# Shaping a minibinder for the strands of SecB

A lone histidine sits on the β-strands of SecB, the protein-export chaperone of Myroides odoratimimus, among a mix of greasy and charged neighbors. This surface is the target for a 69-residue minibinder, which a script edits one variant at a time, always building on the best so far, the working design. All structures and binding outcomes here are computer predictions, not measurements.

Target sequence: MEQKENKARLQFENFVVPEFYAQKIVDDSGFENIFDLEPRAVISRKEKQFHISIAIELVDLDSGIKINMLGIGVFSYDVGNEEELLSYMGLNGPAIVFPYLRSFISTYTANSGLNTVTIPTLNLSMFKQSIIENIIDLDNE

Starting binder: MSRAAERARERREDILRDARRNGADVDADDPISLMQLGGFVAYRVESPRARYVLYYYGDRLVKVYRFPR

Predicted starting complex, target first:
């Protein structure tokens, strides 16, 4: 009985990649190793939906690869508690989205005839405060 | 042929204006393409120094992402 009352408080709907570039580094002059990852949250409270976007810039000279990627996780939610909703956007959402981004890069590089690149495991809780402080709320004009 | 390409062409001036207001260095003839994401649209602008993704909900610009070349 209680399980039916608690279903679907947070639903992961989809992961999409609006931007992805990968290039082989043939001559590494002018390049340096880069790993820059920028998670953000966008919410529509009217639609009870939020997106977690993760933008990454990766230059890995050992593997000879440069990658730029934007991955977006789409979520719907059914909670009224603001503290819980902020936790969803700052913790649960990023934790769900990051493995998809990581898998996309590993699969692409493994299948492309390039050296396989797997981005490092990160403690995504280090981004929680930044995500929460920079939420883009579509209902505030 | 594509409805997406026609939509990007129709909104071109608005997209470039929004990009510039958000610090993007884009030229009037930079290529623009789009991806529909439910109620969201991502417009990709290819400029000489960077690739930009303008992420919209309806007509409202949500975020401009910059990807340096």
């Amino acid at each position: 009985m209680e399980q039916k009352e608690n279903k679907a408080r947070l639903q992961f709907e989809n992961f999409v990649v609006p931007e992805f570039y990968a290039q082989k580094i043939v001559d590494d002059s002018g390049f340096e190793n880069i790993f820059d990852l920028e998670p953000r949250a966008v919410i529509s409270r009217k639609e009870k939906q939020f997106h977690i976007s993760i933008a990454i810039e990766l230059v890995d000279l050992d593997s000879g690869i440069k990658i730029n990627m934007l991955g977006i996780g789409v979520f719907s939610y059914d909670v009224g508690n603001e503290e819980e909703l902020l936790s969803y956007m700052g913790l649960n959402g990023p934790a769900i989205v990051f493995p998809y981004l990581r898998s996309f890069i590993s699969t692409y590089t493994a299948n492309s005839g390039l050296n396989t690149v797997t981005i490092p495991t990160l403690n995504l809780s280090m981004f929680k405060q930044s995500i929460i402080e920079n939420i883009i709320d579509l209902d505030n004009e | 042929m594509s409805r997406a390409a026609e939509r990007a062409r129709e909104r071109r001036e608005d997209i470039l204006r929004d990009a510039r207001r958000n610090g993007a260095d884009v030229d009037a003839d930079d290529p623009i393409s789009l991806m529909q994401l439910g109620g969201f649209v991502a417009y990709r602008v290819e400029s000489p120094r960077a690739r930009y993704v303008l992420y919209y909900y309806g007509d409202r610009l949500v975020k401009v992402y910059r990807f340096p070349r």

## 1. What do R44Y and R51K do to the starting design?

These binder arginines sit on strands 2 and 3, with no dependable contacts because the starting design has no reliable placement on SecB. The predicted effect is negative. The variant also fails to settle, so contacts offer no explanation, and both edits are dropped.

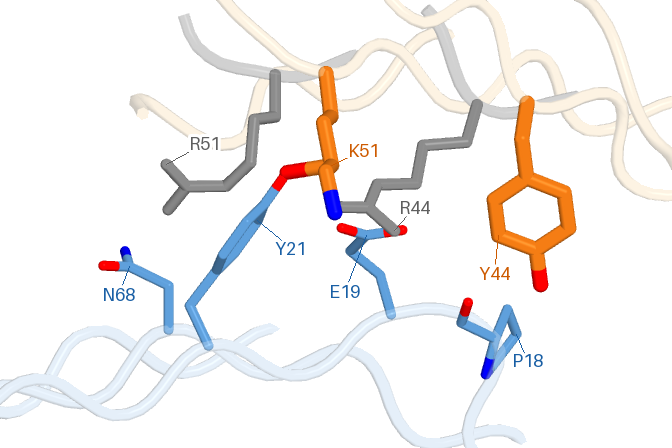
R51K and R44Y near target P18, E19, Y21 and N68, with old side chains in gray, new ones in orange and target residues in blue. Only one of the repeated predictions is pictured each time, with dashes for its possible hydrogen bonds; a bond that most other predictions lack is treated as absent in the text.

## 2. What happens when K63 becomes isoleucine?

K63I removes a charge from strand 4, where the lysine likewise has no established partner. It is predicted to boost binding and gives the new working design. I63 rests against target V42 and I136, which probably suit a branched hydrocarbon better than a charged lysine.

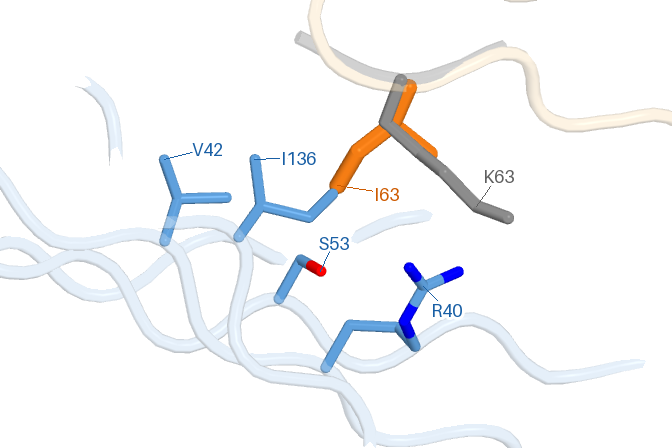
K63I with target R40, V42, S53 and I136.

## 3. How does tryptophan compare with tyrosine at position 65?

Y65W replaces a strand 4 tyrosine that hydrogen-bonds to target S53 and touches A55 and L70. The predicted effect is positive, and the edit stays. W65 lies against target S53 and L70 without that bond, while binder R51 gains one to target N68. The broader ring may cover this part of the sheet better.

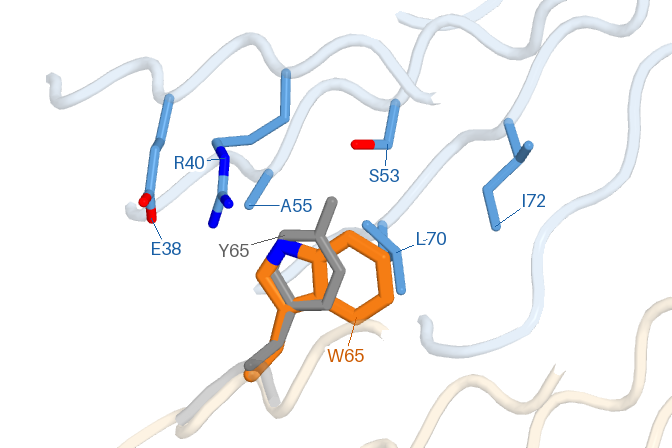
Y65W among target E38, R40, S53, A55, L70 and I72.

## 4. What comes of combining L37F, V53I and Y55N?

On strand 1, L37 touches target V16, H51 and V74. On strand 3, V53 meets target L70, while Y55 hydrogen-bonds to target H51 and leans on I72. Predicted binding is about the same, and the working design stands.

F37 contacts target V16 and P18, I53 adds target E19, and N55 only grazes the surface. Binder W65 gains neighbors while R60 loses target L138, so gains and losses may cancel.

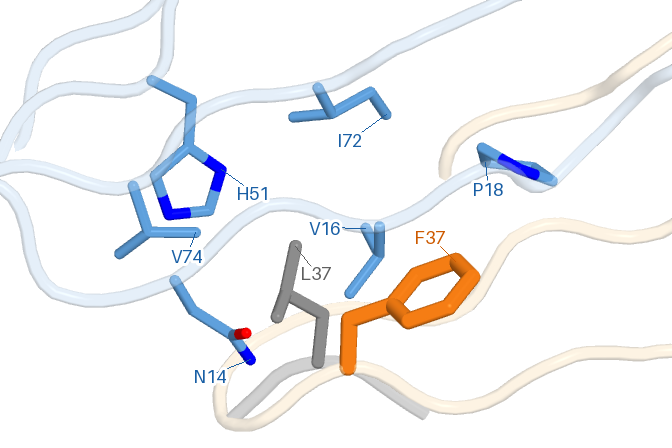
L37F beside target V16, P18, H51 and V74.

## 5. Can glutamine stand in for F40?

F40Q alters a strand 2 residue nestled against target V42, H51 and L138. It is predicted to diminish binding sharply and is discarded. The binder loses any dependable placement, plausibly because a polar amide cannot replace a ring in this largely greasy patch.

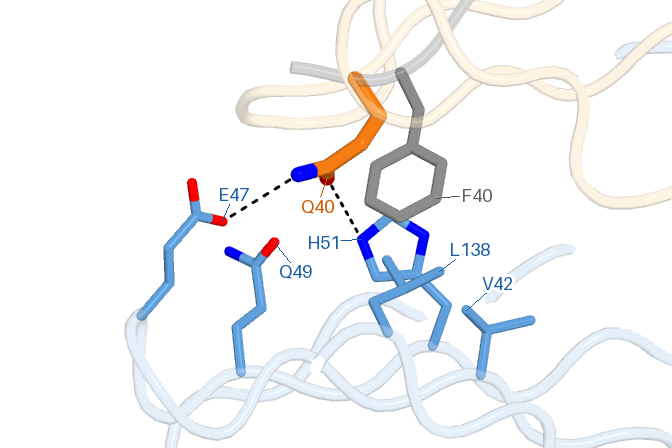
F40Q near target V42, H51 and L138.

## 6. What about leucine in the same spot?

F40L puts an aliphatic side chain in place of the ring touching target V42, H51 and L138. The predicted effect is strongly negative, so F40 stays. Again no clear binding arrangement emerges. Hydrophobicity alone seems insufficient, and the ring's size or flat face probably matters.

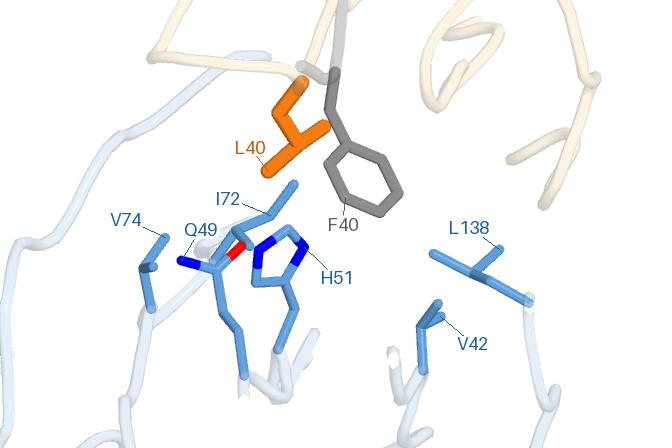
F40L with target V42, H51, I72 and L138.

## 7. How does R60Q play out?

R60, on strand 4, forms a salt bridge with target E141 and both touches L138 and hydrogen-bonds to its backbone. Glutamine here is predicted to diminish binding greatly and is not kept. Q60 merely brushes target L138, suggesting that this acidic loop needs a longer, positively charged partner.

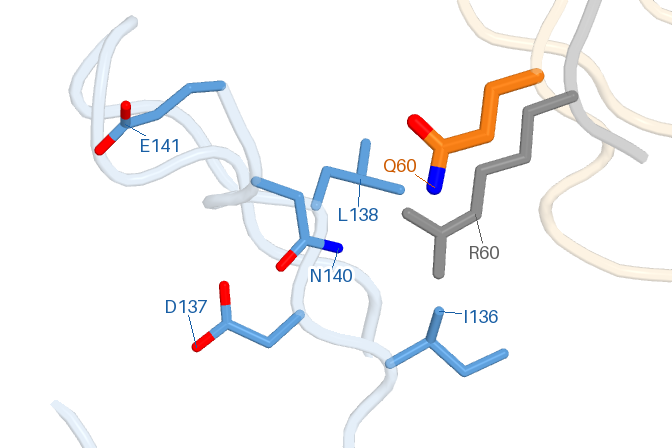
R60Q beside target I136, D137, L138, N140 and E141.

## 8. What if I15V accompanies F40L?

I15, in the binder's first helix, has no lasting target contact, while F40 sits against target V42, H51 and L138. The pair has a strongly negative predicted effect and is set aside. The binder's placement becomes uncertain, as with F40L alone, so this says little about I15V.

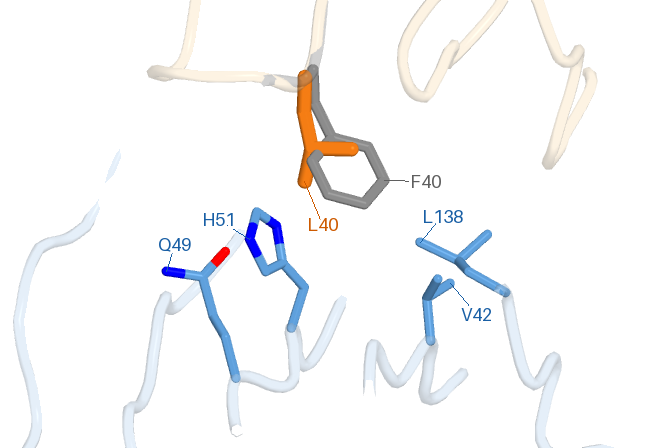
F40L near target V42, Q49, H51 and L138.

## 9. What does histidine do at position 44?

R44H replaces an arginine that lies against target E19 and forms a salt bridge with it. The predicted effect is neutral, and R44 remains. H44 hydrogen-bonds to the same glutamate, which may be a fair substitute for the charge pair.

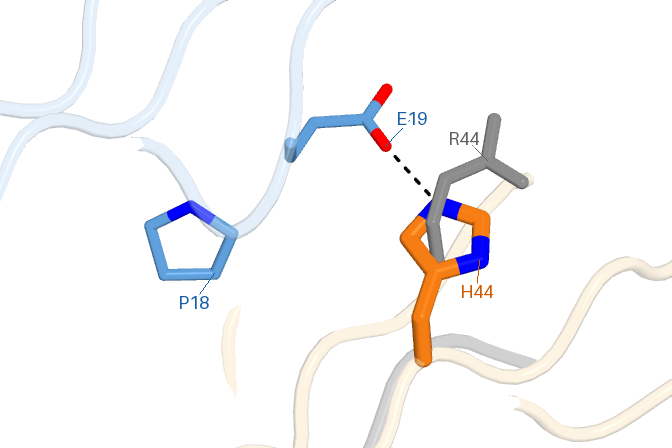
R44H next to target P18 and E19.

## 10. How do A42Y and Y57K fare together?

A42 on strand 2 touches target P18, and Y57 on strand 3 touches target L138. The pair is predicted to boost binding, and both edits carry forward.

Y42 spans target P18 and I72, while K57 forms a salt bridge with target E47. Filling space beside the proline and adding a charge pair could each help, but this variant cannot separate them.

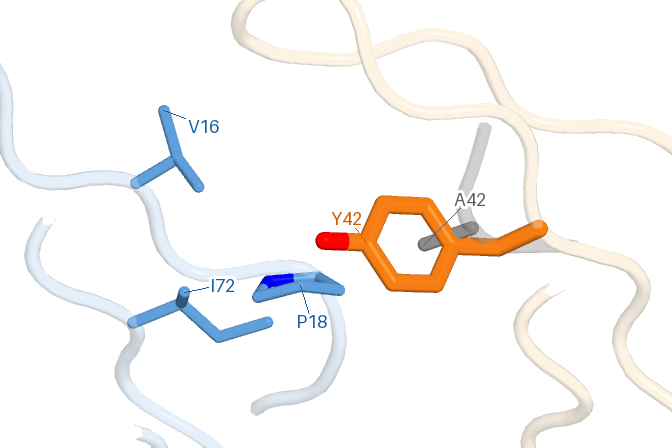
A42Y with target V16, P18 and I72.

## 11. Where do S47G, Y55E and V62L lead?

S47 lies in a binder loop with no steady target partner, and Y55 by now only skims target H51 and L138. V62, on strand 4, contacts target V42, I136 and L138. The predicted effect is strongly positive, and all three join the working design.

L62 keeps target I136 and L138, E55 hardly reaches the surface, and G47 makes no lasting contact. Elsewhere, binder F40 regains target L138 and W65 picks up E38. The binder may be seated better, though the contacts do not clearly explain so large a gain, and no single edit can claim it.

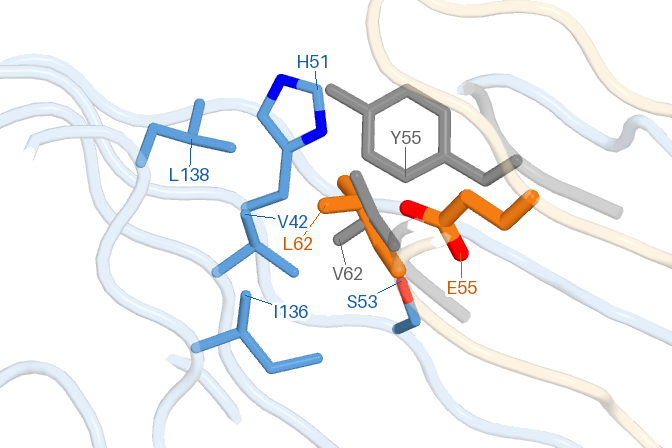
V62L and Y55E near target V42, H51, S53, I136 and L138.

## 12. What happens with glutamine at position 42?

Y42Q removes the ring spanning target P18 and I72. The edit is predicted to diminish binding, so the tyrosine stays. Q42 retains target P18 but loses I72, which suggests that reaching both nonpolar residues is useful.

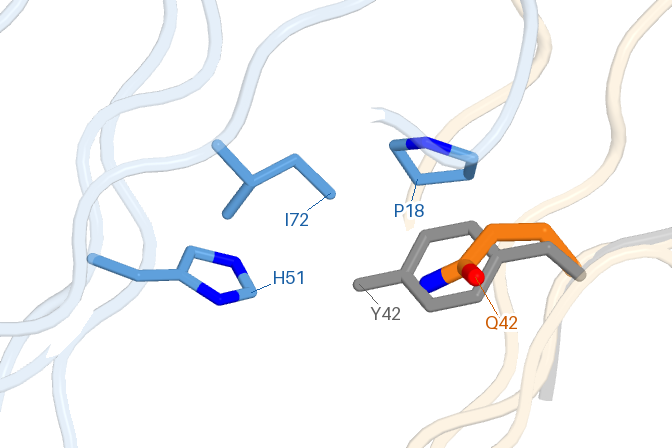
Y42Q beside target P18, H51 and I72.

## 13. What do R3D, A8P and E46V bring?

R3 and A8 belong to the first helix and E46 to strand 2, and none has a persistent target contact. Their joint predicted effect is strongly negative, and they are dropped.

The replacements make no steady contacts either, so the interface explains little. Proline tends to disrupt helices and could disturb the fold, but it is not tested alone.

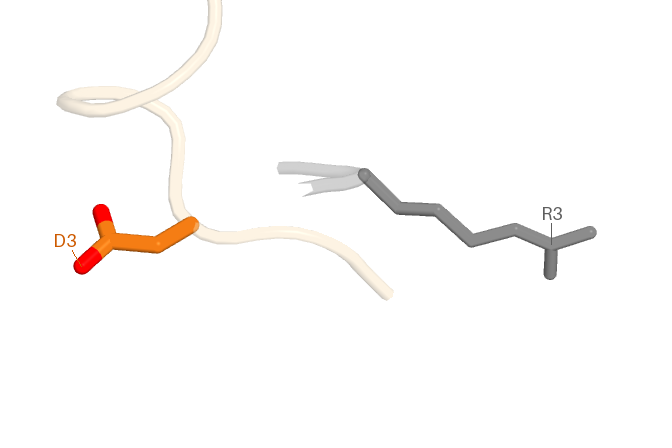
R3D, with the old binder laid onto the new pose and no target residue close enough to draw.

## 14. How does the binder respond to I63V, F67L and R69Q?

On strand 4, I63 now meets target R40 and I136, and F67 covers target A55, N68 and M69. The terminal R69 just brushes target K66. Together the edits are predicted to diminish binding severely, and none is kept. The complex loses its defined arrangement, perhaps because two hydrophobic contacts shrink at once.

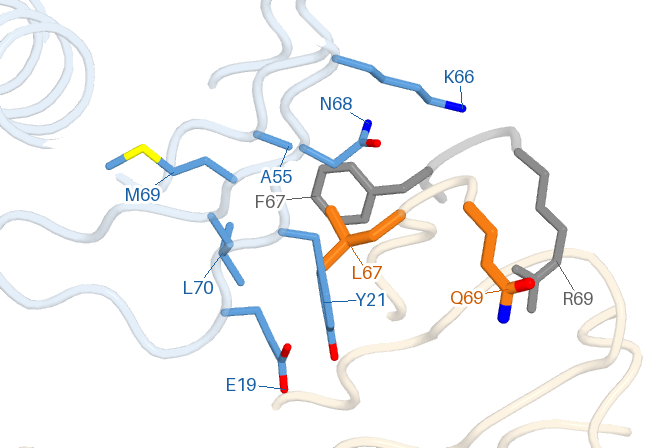
F67L and R69Q near target A55, K66, N68, M69 and L70.

## 15. How does lysine compare with arginine at position 60?

R60K changes a residue that now hydrogen-bonds to the backbone of target D137 and N140 and rests against E141. Predicted binding is essentially unchanged, and R60 stays. K60 forms a salt bridge with target E141. Given the result with glutamine, a long, positive side chain seems to be the requirement.

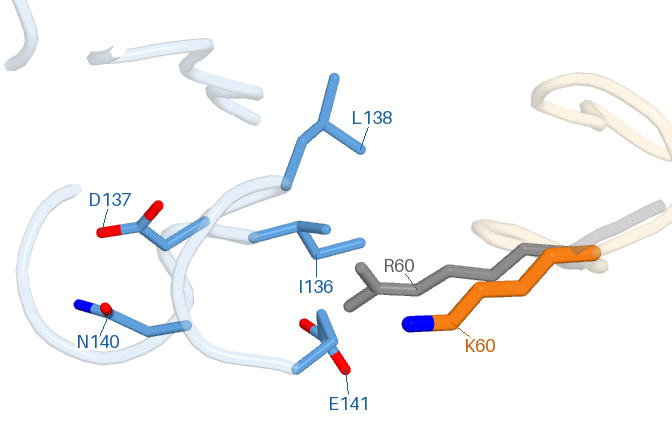
R60K with target D137, L138, N140 and E141.

## 16. What follows from Y42T, L62T and R69Y?

Y42 touches target P18 and I72, L62 touches target I136 and L138, and R69 grazes target K66. The predicted effect is strongly negative, leaving the working design as it is.

T42 loses target I72, T62 trades target L138 for V42, and Y69 still only grazes K66. Binder R60 also loses its backbone hydrogen bonds. The small, polar threonines are plausible causes, though neither is isolated.

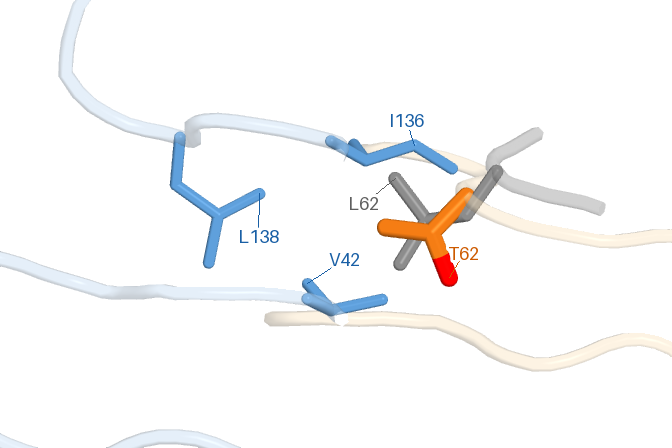
L62T beside target V42, I136 and L138.

## What the predictions favor

The best design overall is variant 11, carrying A42Y, S47G, Y55E, Y57K, V62L, K63I and Y65W. It has a confidently modelled interface and is predicted to bind far better than the start.

Final binder: MSRAAERARERREDILRDARRNGADVDADDPISLMQLGGFVYYRVEGPRARYVLEYKGDRLLIVWRFPR

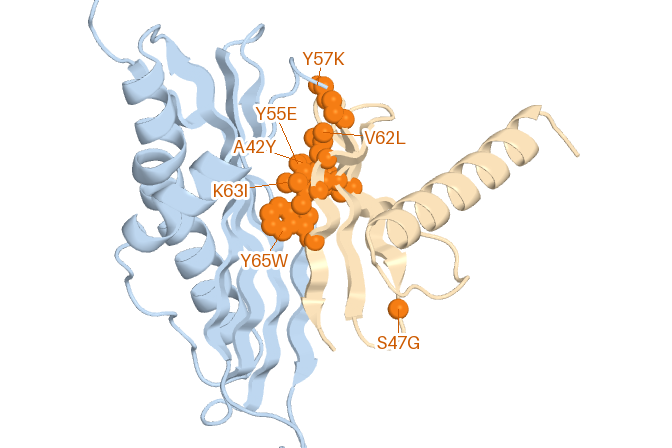
The whole final complex, with the target in pale blue, the binder in pale orange and side chains that differ from the start as orange spheres.

The predictions favor a binder sheet presenting large hydrophobic side chains. Single edits support phenylalanine at 40 against target V42, H51 and L138, tyrosine at 42 across target P18 and I72, isoleucine at 63 by target I136, and tryptophan at 65 over target S53 and L70. Binder L62 and F67 extend this surface, though their evidence comes only from combined edits.

Among polar contacts, the predictions favor arginine or lysine at 60 for the target loop around E141, and accept arginine or histidine at 44 opposite target E19. They argue against leucine at 40 and glutamine at 40, 42 or 60 and, more tentatively, against shrinking the strand 4 hydrophobes or putting proline in the first helix.